# Side-chain changes in a minibinder against Denitrovibrio FliJ

The site on the flagellar protein FliJ from Denitrovibrio poses a mixed chemical problem. Its helices present arginines and a lysine among aliphatic side chains, while an intervening loop carries aromatic ones. A binder, here a 66-residue minibinder, has to cover nonpolar surface while accommodating the positive charges around it.

Target sequence: MKATTLYKYGKKVELAEEMYHQKVALLERQKKILNRLKTTQIIKTGWFQKKRQLELTERLQCKVDRNEIIVKKLLKLKDKYIEDFKYQREACGLIDHTFIDKFYEDKA

Starting binder: MKKKLSRREIRQIRNYLDVLKSAKKEADKKERRAIRKILRIIKKYLRKYDNPGVKQLIEIIRKILA

Predicted complex (target, then binder):
Amino acid sequence: MKATTLYKYGKKVELAEEMYHQKVALLERQKKILNRLKTTQIIKTGWFQKKRQLELTERLQCKVDRNEIIVKKLLKLKDKYIEDFKYQREACGLIDHTFIDKFYEDKA
Amino acid sequence: MKKKLSRREIRQIRNYLDVLKSAKKEADKKERRAIRKILRIIKKYLRKYDNPGVKQLIEIIRKILA
């Protein structure tokens, strides 16, 4: 039971870490593309092109803003799972130490 | 009677097409639709010109749209 429970807490940390890094990588790529769109200007095609460019830029900006929020939440979740994992490790160690020292040594 | 684009203008359009290609790779459905509309507008605009460089740009657009 203790080994199975501790394994599950470790897996949660591993998964949260992976999700966090994947989202950070995606966010950085989206920011790079957004910056390139904002700094690259092609004016000669008329106002219809400007409207579509603005539409694309606004959609990508919203996506970046949403993903910045998601990344912050994933970091908090990752930190919470790390704390939970540490607590479970300490509880397992305290239980094992107390049982061995108190019950085997004193009664022998 | 067709006009010609300068080499600077061709380079600017090529750079913009490169940005749109990069954006399309990670785009969702709505973003891809917006990119395709922009590409079609640029293609229509470029057809007014007769430069060899312009023909190359039109081919780049066709590949991105495929």

All structures and binding outcomes here are computed, and none has been tested experimentally. Each step is compared with the best design so far, and mutations always refer to the binder.

## I38W and I41H

Together, I38W and I41H likely make the binder looser. In its second helix, Trp38 keeps Ile38's contact with target Arg52 and adds Leu56. His41 stays against target Phe48 but trades Gln49 for a hydrogen bond to Arg52. Binder Tyr16, however, loses its hydrogen bond to target Gln53, which may outweigh these additions. Neither mutation is kept.

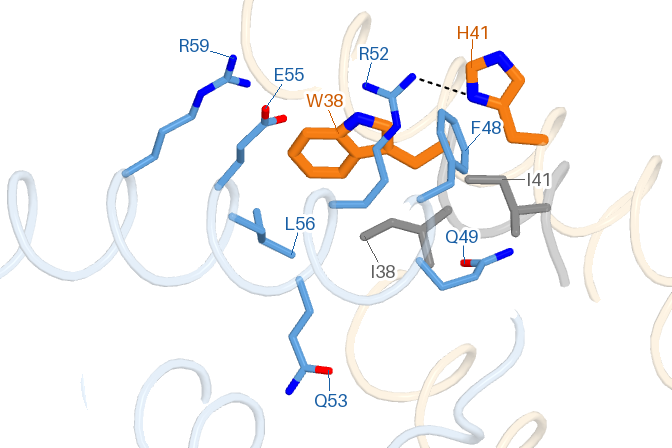
I38W and I41H near target Phe48, Arg52 and Leu56, with old side chains in gray, new ones in orange and target residues in blue. Each close-up shows one of several predicted models, with close polar atoms joined by dashes; the text counts only contacts that most of the models share.

## L20F

Applied to the starting design, L20F is predicted to be binding-neutral. Leu20, in the binder's first helix, only grazes target Leu37 and Leu56, whereas the larger phenylalanine rests against both. The fuller nonpolar contact brings no evident benefit, and Leu20 stays.

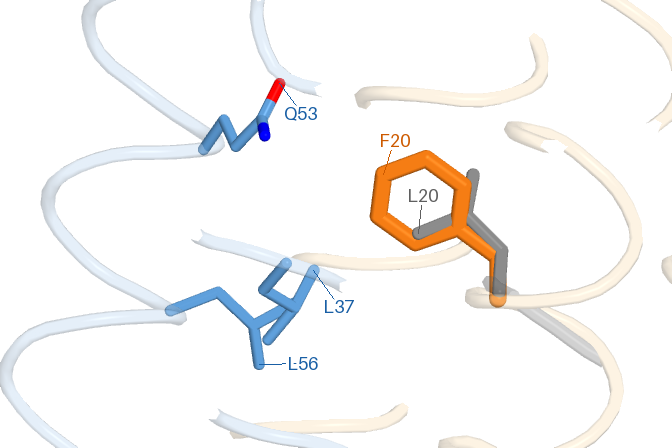
L20F beside target Leu37, Gln53 and Leu56.

## L20W and I35S

With L20W and I35S, predicted binding worsens sharply. The variant cannot be placed reliably on the target, so its contacts are unknown. Tryptophan may be too bulky beside target Leu37 and Leu56, or serine may be a poor substitute for Ile35's nonpolar contact with Leu56. Both are dropped.

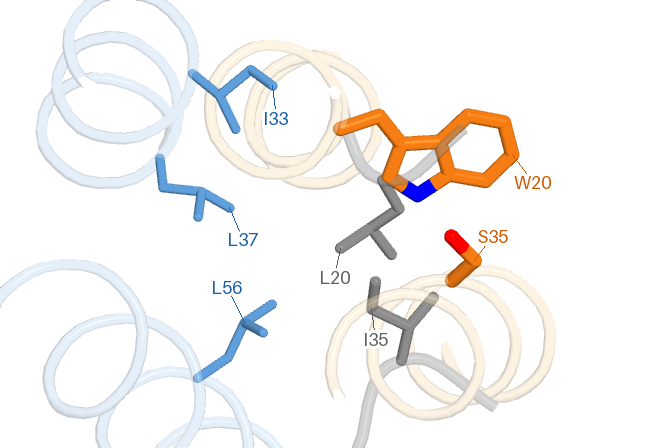
L20W and I35S overlaid on the earlier design's pose, with target Ile33, Leu37 and Leu56.

## E31L

Introducing E31L produces a predicted loss in binding. Glu31, in the binder's second helix, lies against target Leu56 and forms a salt bridge with Lys63. Leucine touches Leu56 and Arg59 but cannot pair with a charge, which suggests that the carboxylate is worth more here than added hydrophobicity. The mutation is discarded.

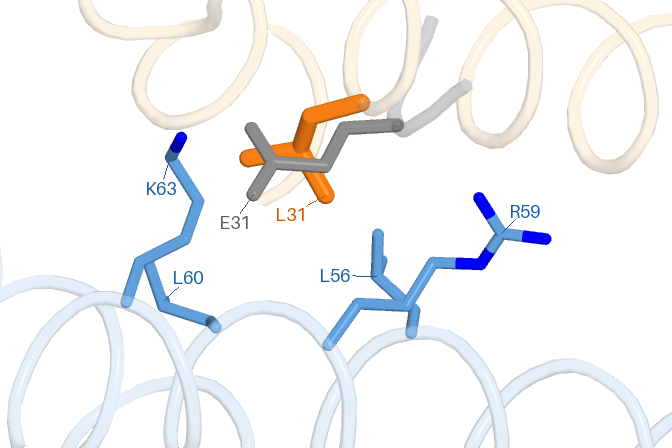
E31L with target Leu56, Arg59 and Lys63.

## Y45D

Swapping in Y45D is expected to leave an equally good binder. Tyr45, in the second helix, contacts target Thr45, while aspartate contacts Trp47 in the same target loop. Tolerance of so different a side chain implies that the ring contributes little. Tyr45 remains.

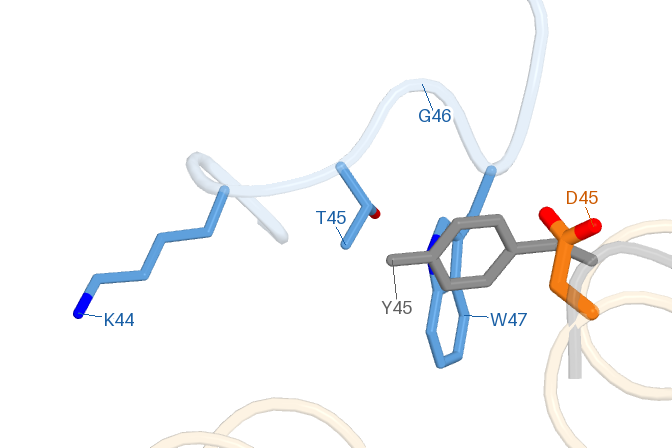
Y45D beside target Thr45 and Trp47.

## I35V

I35V likely makes the binder neither tighter nor looser. Valine is one carbon smaller but still meets target Leu56, so a shorter branched side chain appears sufficient. The mutation is not adopted.

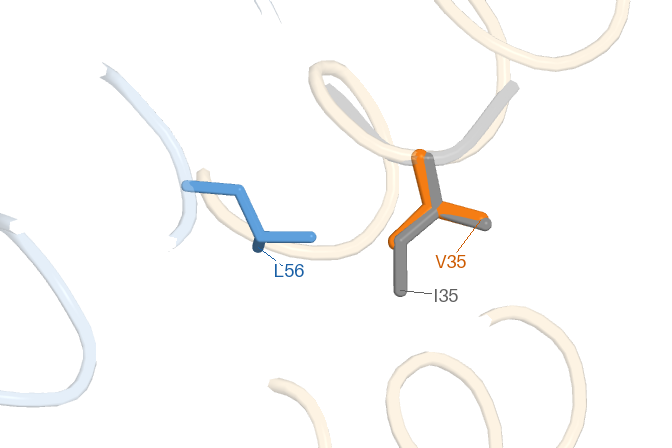
I35V facing target Leu56.

## I38L

In the model, I38L is binding-neutral. The side chain's contact moves from target Arg52 to Gln53, and binder Tyr16 keeps its hydrogen bond to Gln53. Similar size and hydrophobicity probably make the isomers interchangeable here, and Ile38 stays.

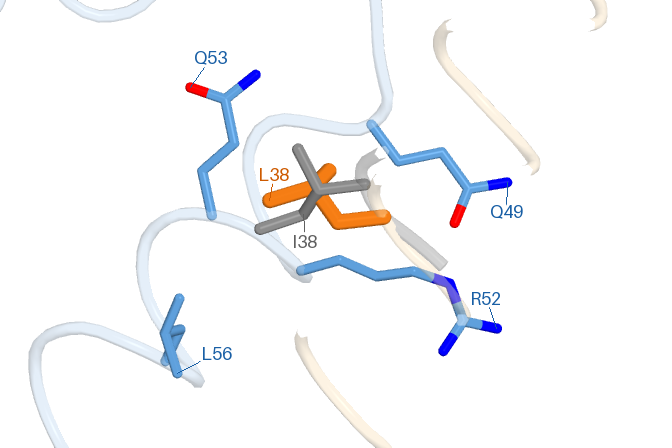
I38L with target Arg52, Gln53 and Leu56.

## K37E and I38K

Predicted binding worsens with K37E and I38K. Binder Lys37 lies against target Arg52 despite their like charges, and glutamate, rather than forming a salt bridge, makes no lasting contact. Lys38 only brushes target Arg52, Gln53 and Leu56, and binder Tyr16 again loses its hydrogen bond to Gln53. Either mutation could be responsible, and neither is kept.

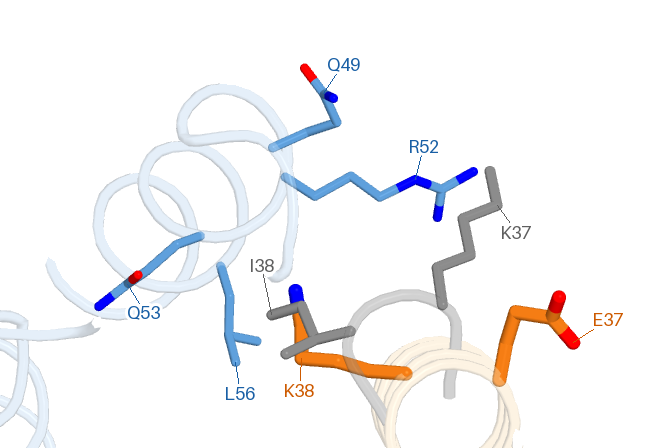
K37E and I38K near target Arg52, Gln53 and Leu56.

## E9K and Y45F

Introduced together, E9K and Y45F produce no net change in predicted binding. Neither glutamate nor lysine at position 9, in the first helix, holds a contact with the target. Phe45 meets target Thr45 as tyrosine does, so the hydroxyl seems dispensable. The pair is set aside.

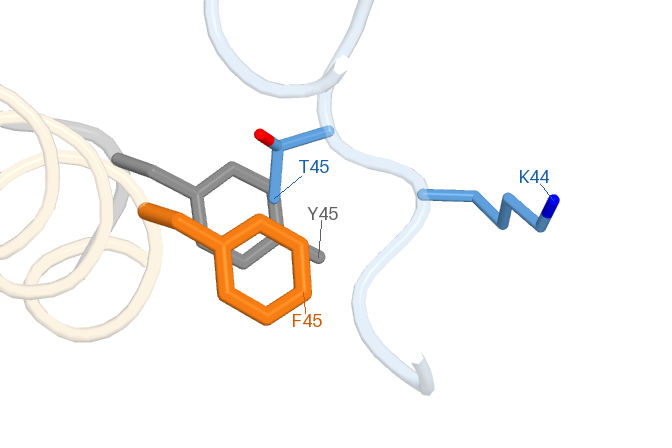
Y45F beside target Lys44 and Thr45.

## D28N and E31R

Swapping in D28N and E31R is expected to leave a much weaker binder. Asp28, in the loop between the binder's first two helices, and Glu31 both form salt bridges with target Lys63. The mutations remove both negative charges and add a positive one near target Arg59 and Lys63. Electrostatic mismatch is a plausible cause, although no dependable complex emerges to support it. Both are discarded.

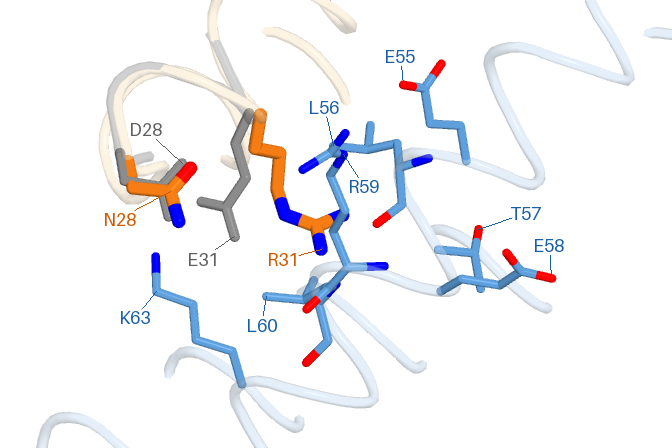
D28N and E31R superimposed on the earlier design's pose, with target Leu56, Arg59 and Lys63.

## I38T

I38T likely makes the binder looser. Threonine still contacts target Arg52 and adds Leu56, but binder Tyr16 loses its hydrogen bond to target Gln53, and binder Tyr45 leaves Thr45. That bond is missing in all three unfavorable variants at position 38 and survives with leucine, suggesting that a medium aliphatic residue here helps to position it. Ile38 is retained.

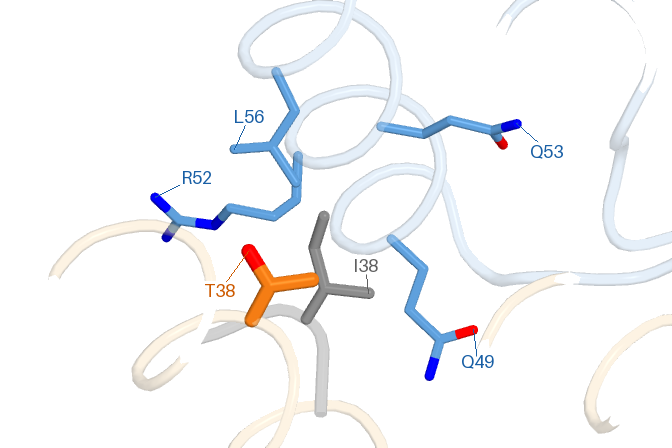
I38T with target Arg52, Gln53 and Leu56.

## V19I

Applied to the starting design, V19I is predicted to favor binding. Both side chains, in the first helix, lie against target Arg36 and Leu37, and the extra carbon may fill that nonpolar space better. Binder Glu9 and Ile13 also gain contacts with target Trp47, including a hydrogen bond from Glu9, while binder Tyr45 leaves target Thr45. This variant becomes the best design so far.

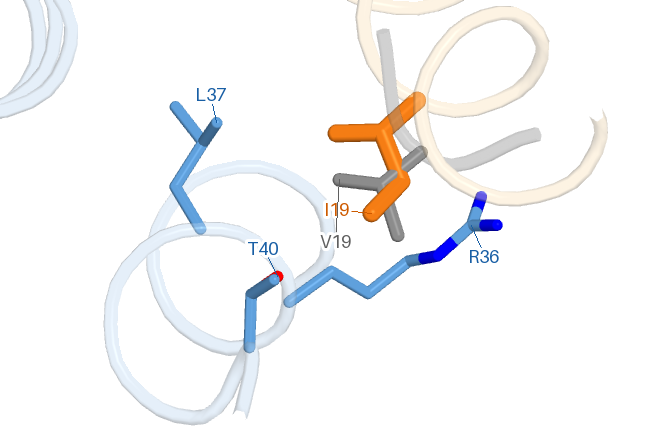
V19I against target Arg36, Leu37 and Thr40.

## Q12I and E31D

With Q12I and E31D, predicted binding improves. Gln12, in the first helix, only skims target Trp47, whereas isoleucine settles against Gln41 and Ile42. Glu31 pairs with target Lys63 alone, but the shorter Asp31 bridges both Arg59 and Lys63 and touches Leu56. Added nonpolar contact and better charge pairing may each contribute, although their shares cannot be separated. Both join Ile19 in the best design so far.

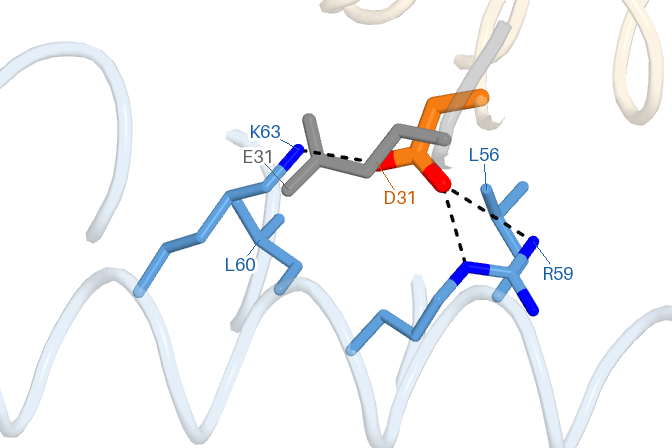
E31D with target Leu56, Arg59 and Lys63.

## L20E and D31E

Introduced into the best design so far, L20E and D31E produce a large predicted loss in binding. No reliable binding arrangement is found. Glutamate at position 20 would put a charge near the nonpolar target Leu56, and the reversion at 31 may give up the double salt bridge. Since earlier designs accommodate Glu31, position 20 is the likelier source of disruption, but it is not tested alone. Neither is kept.

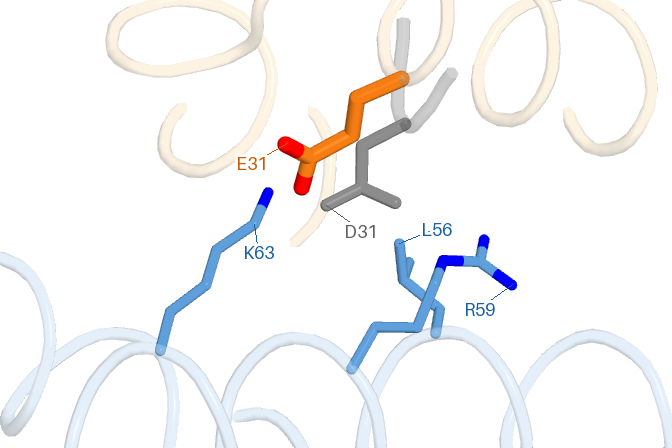
D31E laid onto the earlier design's pose, with target Leu56, Arg59 and Lys63.

## Y16F and D31E

Swapping in Y16F and D31E is expected to leave a far weaker binder. Tyr16, in the first helix, contacts target Thr40, Ile42, Phe48 and Gln53 and hydrogen-bonds to Gln53. Phenylalanine lacks the hydroxyl and touches only Ile43 and Gln53. Glu31 keeps the salt bridge to target Lys63 but loses the one to Arg59. Either loss could matter, and both mutations are dropped.

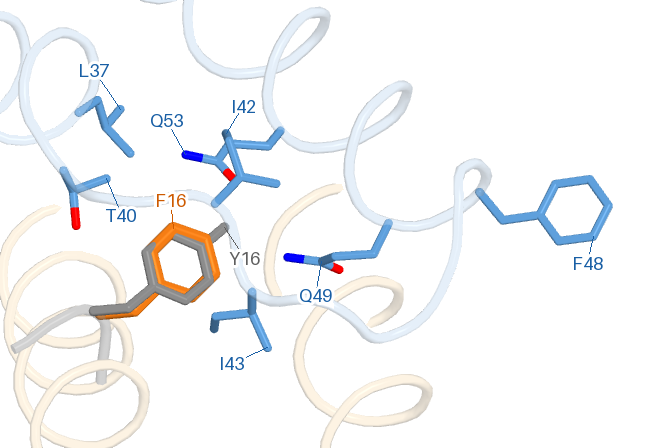
Y16F among target Thr40, Ile42, Ile43, Phe48 and Gln53.

## K30R

K30R likely makes the binder neither tighter nor looser. Either side chain, in the second helix, lies against target Arg59 with like charges close together. Binder Asp28 gains a salt bridge to Arg59, without evident benefit. Lys30 stays.

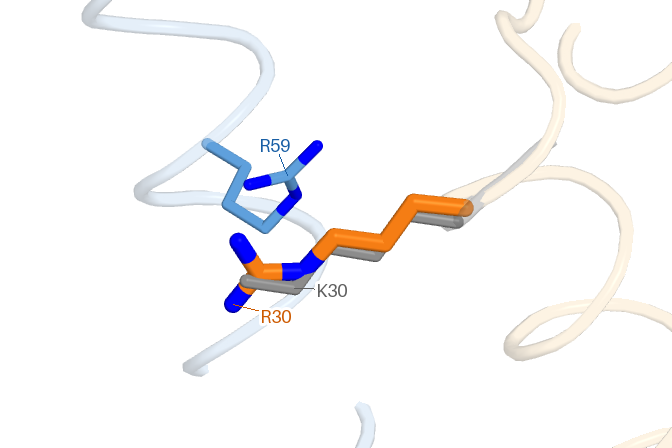
K30R beside target Arg59.

## A23G and I42V

Applied together, A23G and I42V are binding-neutral in the model. Position 23, in the first helix, makes only marginal contact with target Ile33 as either residue. In the second helix, Val42 keeps Ile42's contact with target Trp47 but no longer reaches Phe48. These small trims appear tolerated, but are not carried forward.

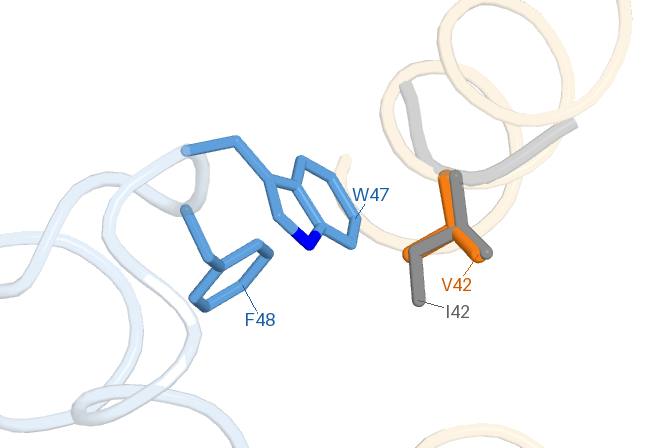
I42V with target Trp47 and Phe48.

## Y16I

Predicted binding worsens greatly with Y16I. The variant has no trustworthy placement on the target. Isoleucine lacks both the ring that spans target Thr40, Ile42 and Phe48 and the hydroxyl available to Gln53. This single mutation shows the model's dependence on Tyr16, though not which feature matters more. Tyr16 is retained.

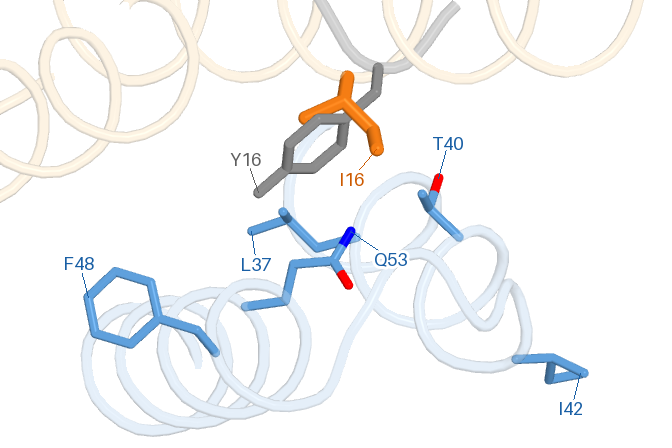
Y16I among target Thr40, Ile42, Phe48 and Gln53.

## I19L

Introducing I19L produces no net change in predicted binding. Leucine keeps the contacts with target Arg36 and Leu37 and adds Ile33. Given the earlier gain over valine, size appears to matter more here than branching. Ile19 stays.

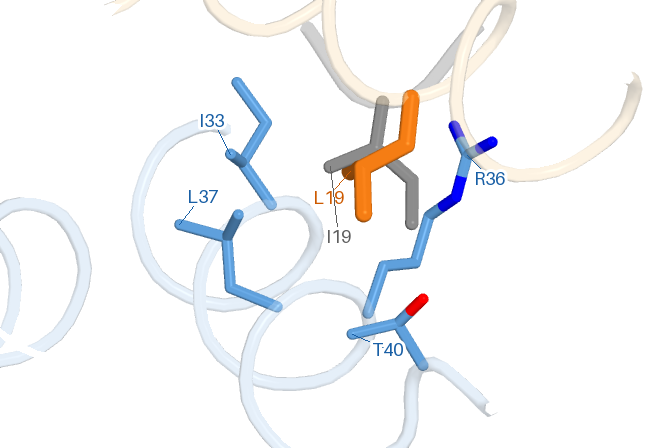
I19L with target Ile33, Arg36 and Leu37.

## The final design

The best design overall carries Q12I, V19I and E31D. It is predicted to bind far better than the starting design, and its interface is modeled with confidence.

Final binder: MKKKLSRREIRIIRNYLDILKSAKKEADKKDRRAIRKILRIIKKYLRKYDNPGVKQLIEIIRKILA

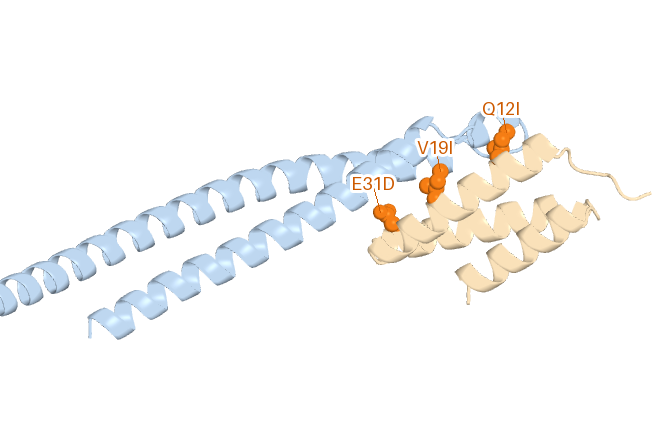
The final complex, with the target in pale blue, the binder in pale orange and side chains that differ from the start as orange spheres.

## What the target asks of a binder

The predictions favor a tyrosine at binder position 16, lying among target Thr40, Ile42 and Phe48 and hydrogen-bonded to Gln53. Around it they favor medium aliphatic side chains: isoleucine or leucine at 19, against target Arg36 and Leu37, and at 38, near Arg52 and Gln53. Isoleucine or valine serves at 35, against target Leu56. Isoleucine at 12 also appears suitable, although it is tested only with Asp31.

They also favor acidic residues opposite the target's positive charges, particularly at 31, where aspartate reaches both Arg59 and Lys63. Binder Asp28, Asp18 and Glu26 pair with target Lys63, Arg36 and Arg29, respectively, but their individual contributions are untested. Position 45 tolerates varied side chains, and 20 accepts leucine or phenylalanine.

The predictions argue against replacing Tyr16, removing the charge at 31 or putting threonine at 38. With less certainty, because the mutations come in pairs, they disfavor tryptophan or glutamate at 20, serine at 35, tryptophan or lysine at 38, and arginine at 31 with a neutral residue at 28. Extra contacts alone do not ensure a predicted gain, particularly when the hydrogen bond between binder Tyr16 and target Gln53 is lost.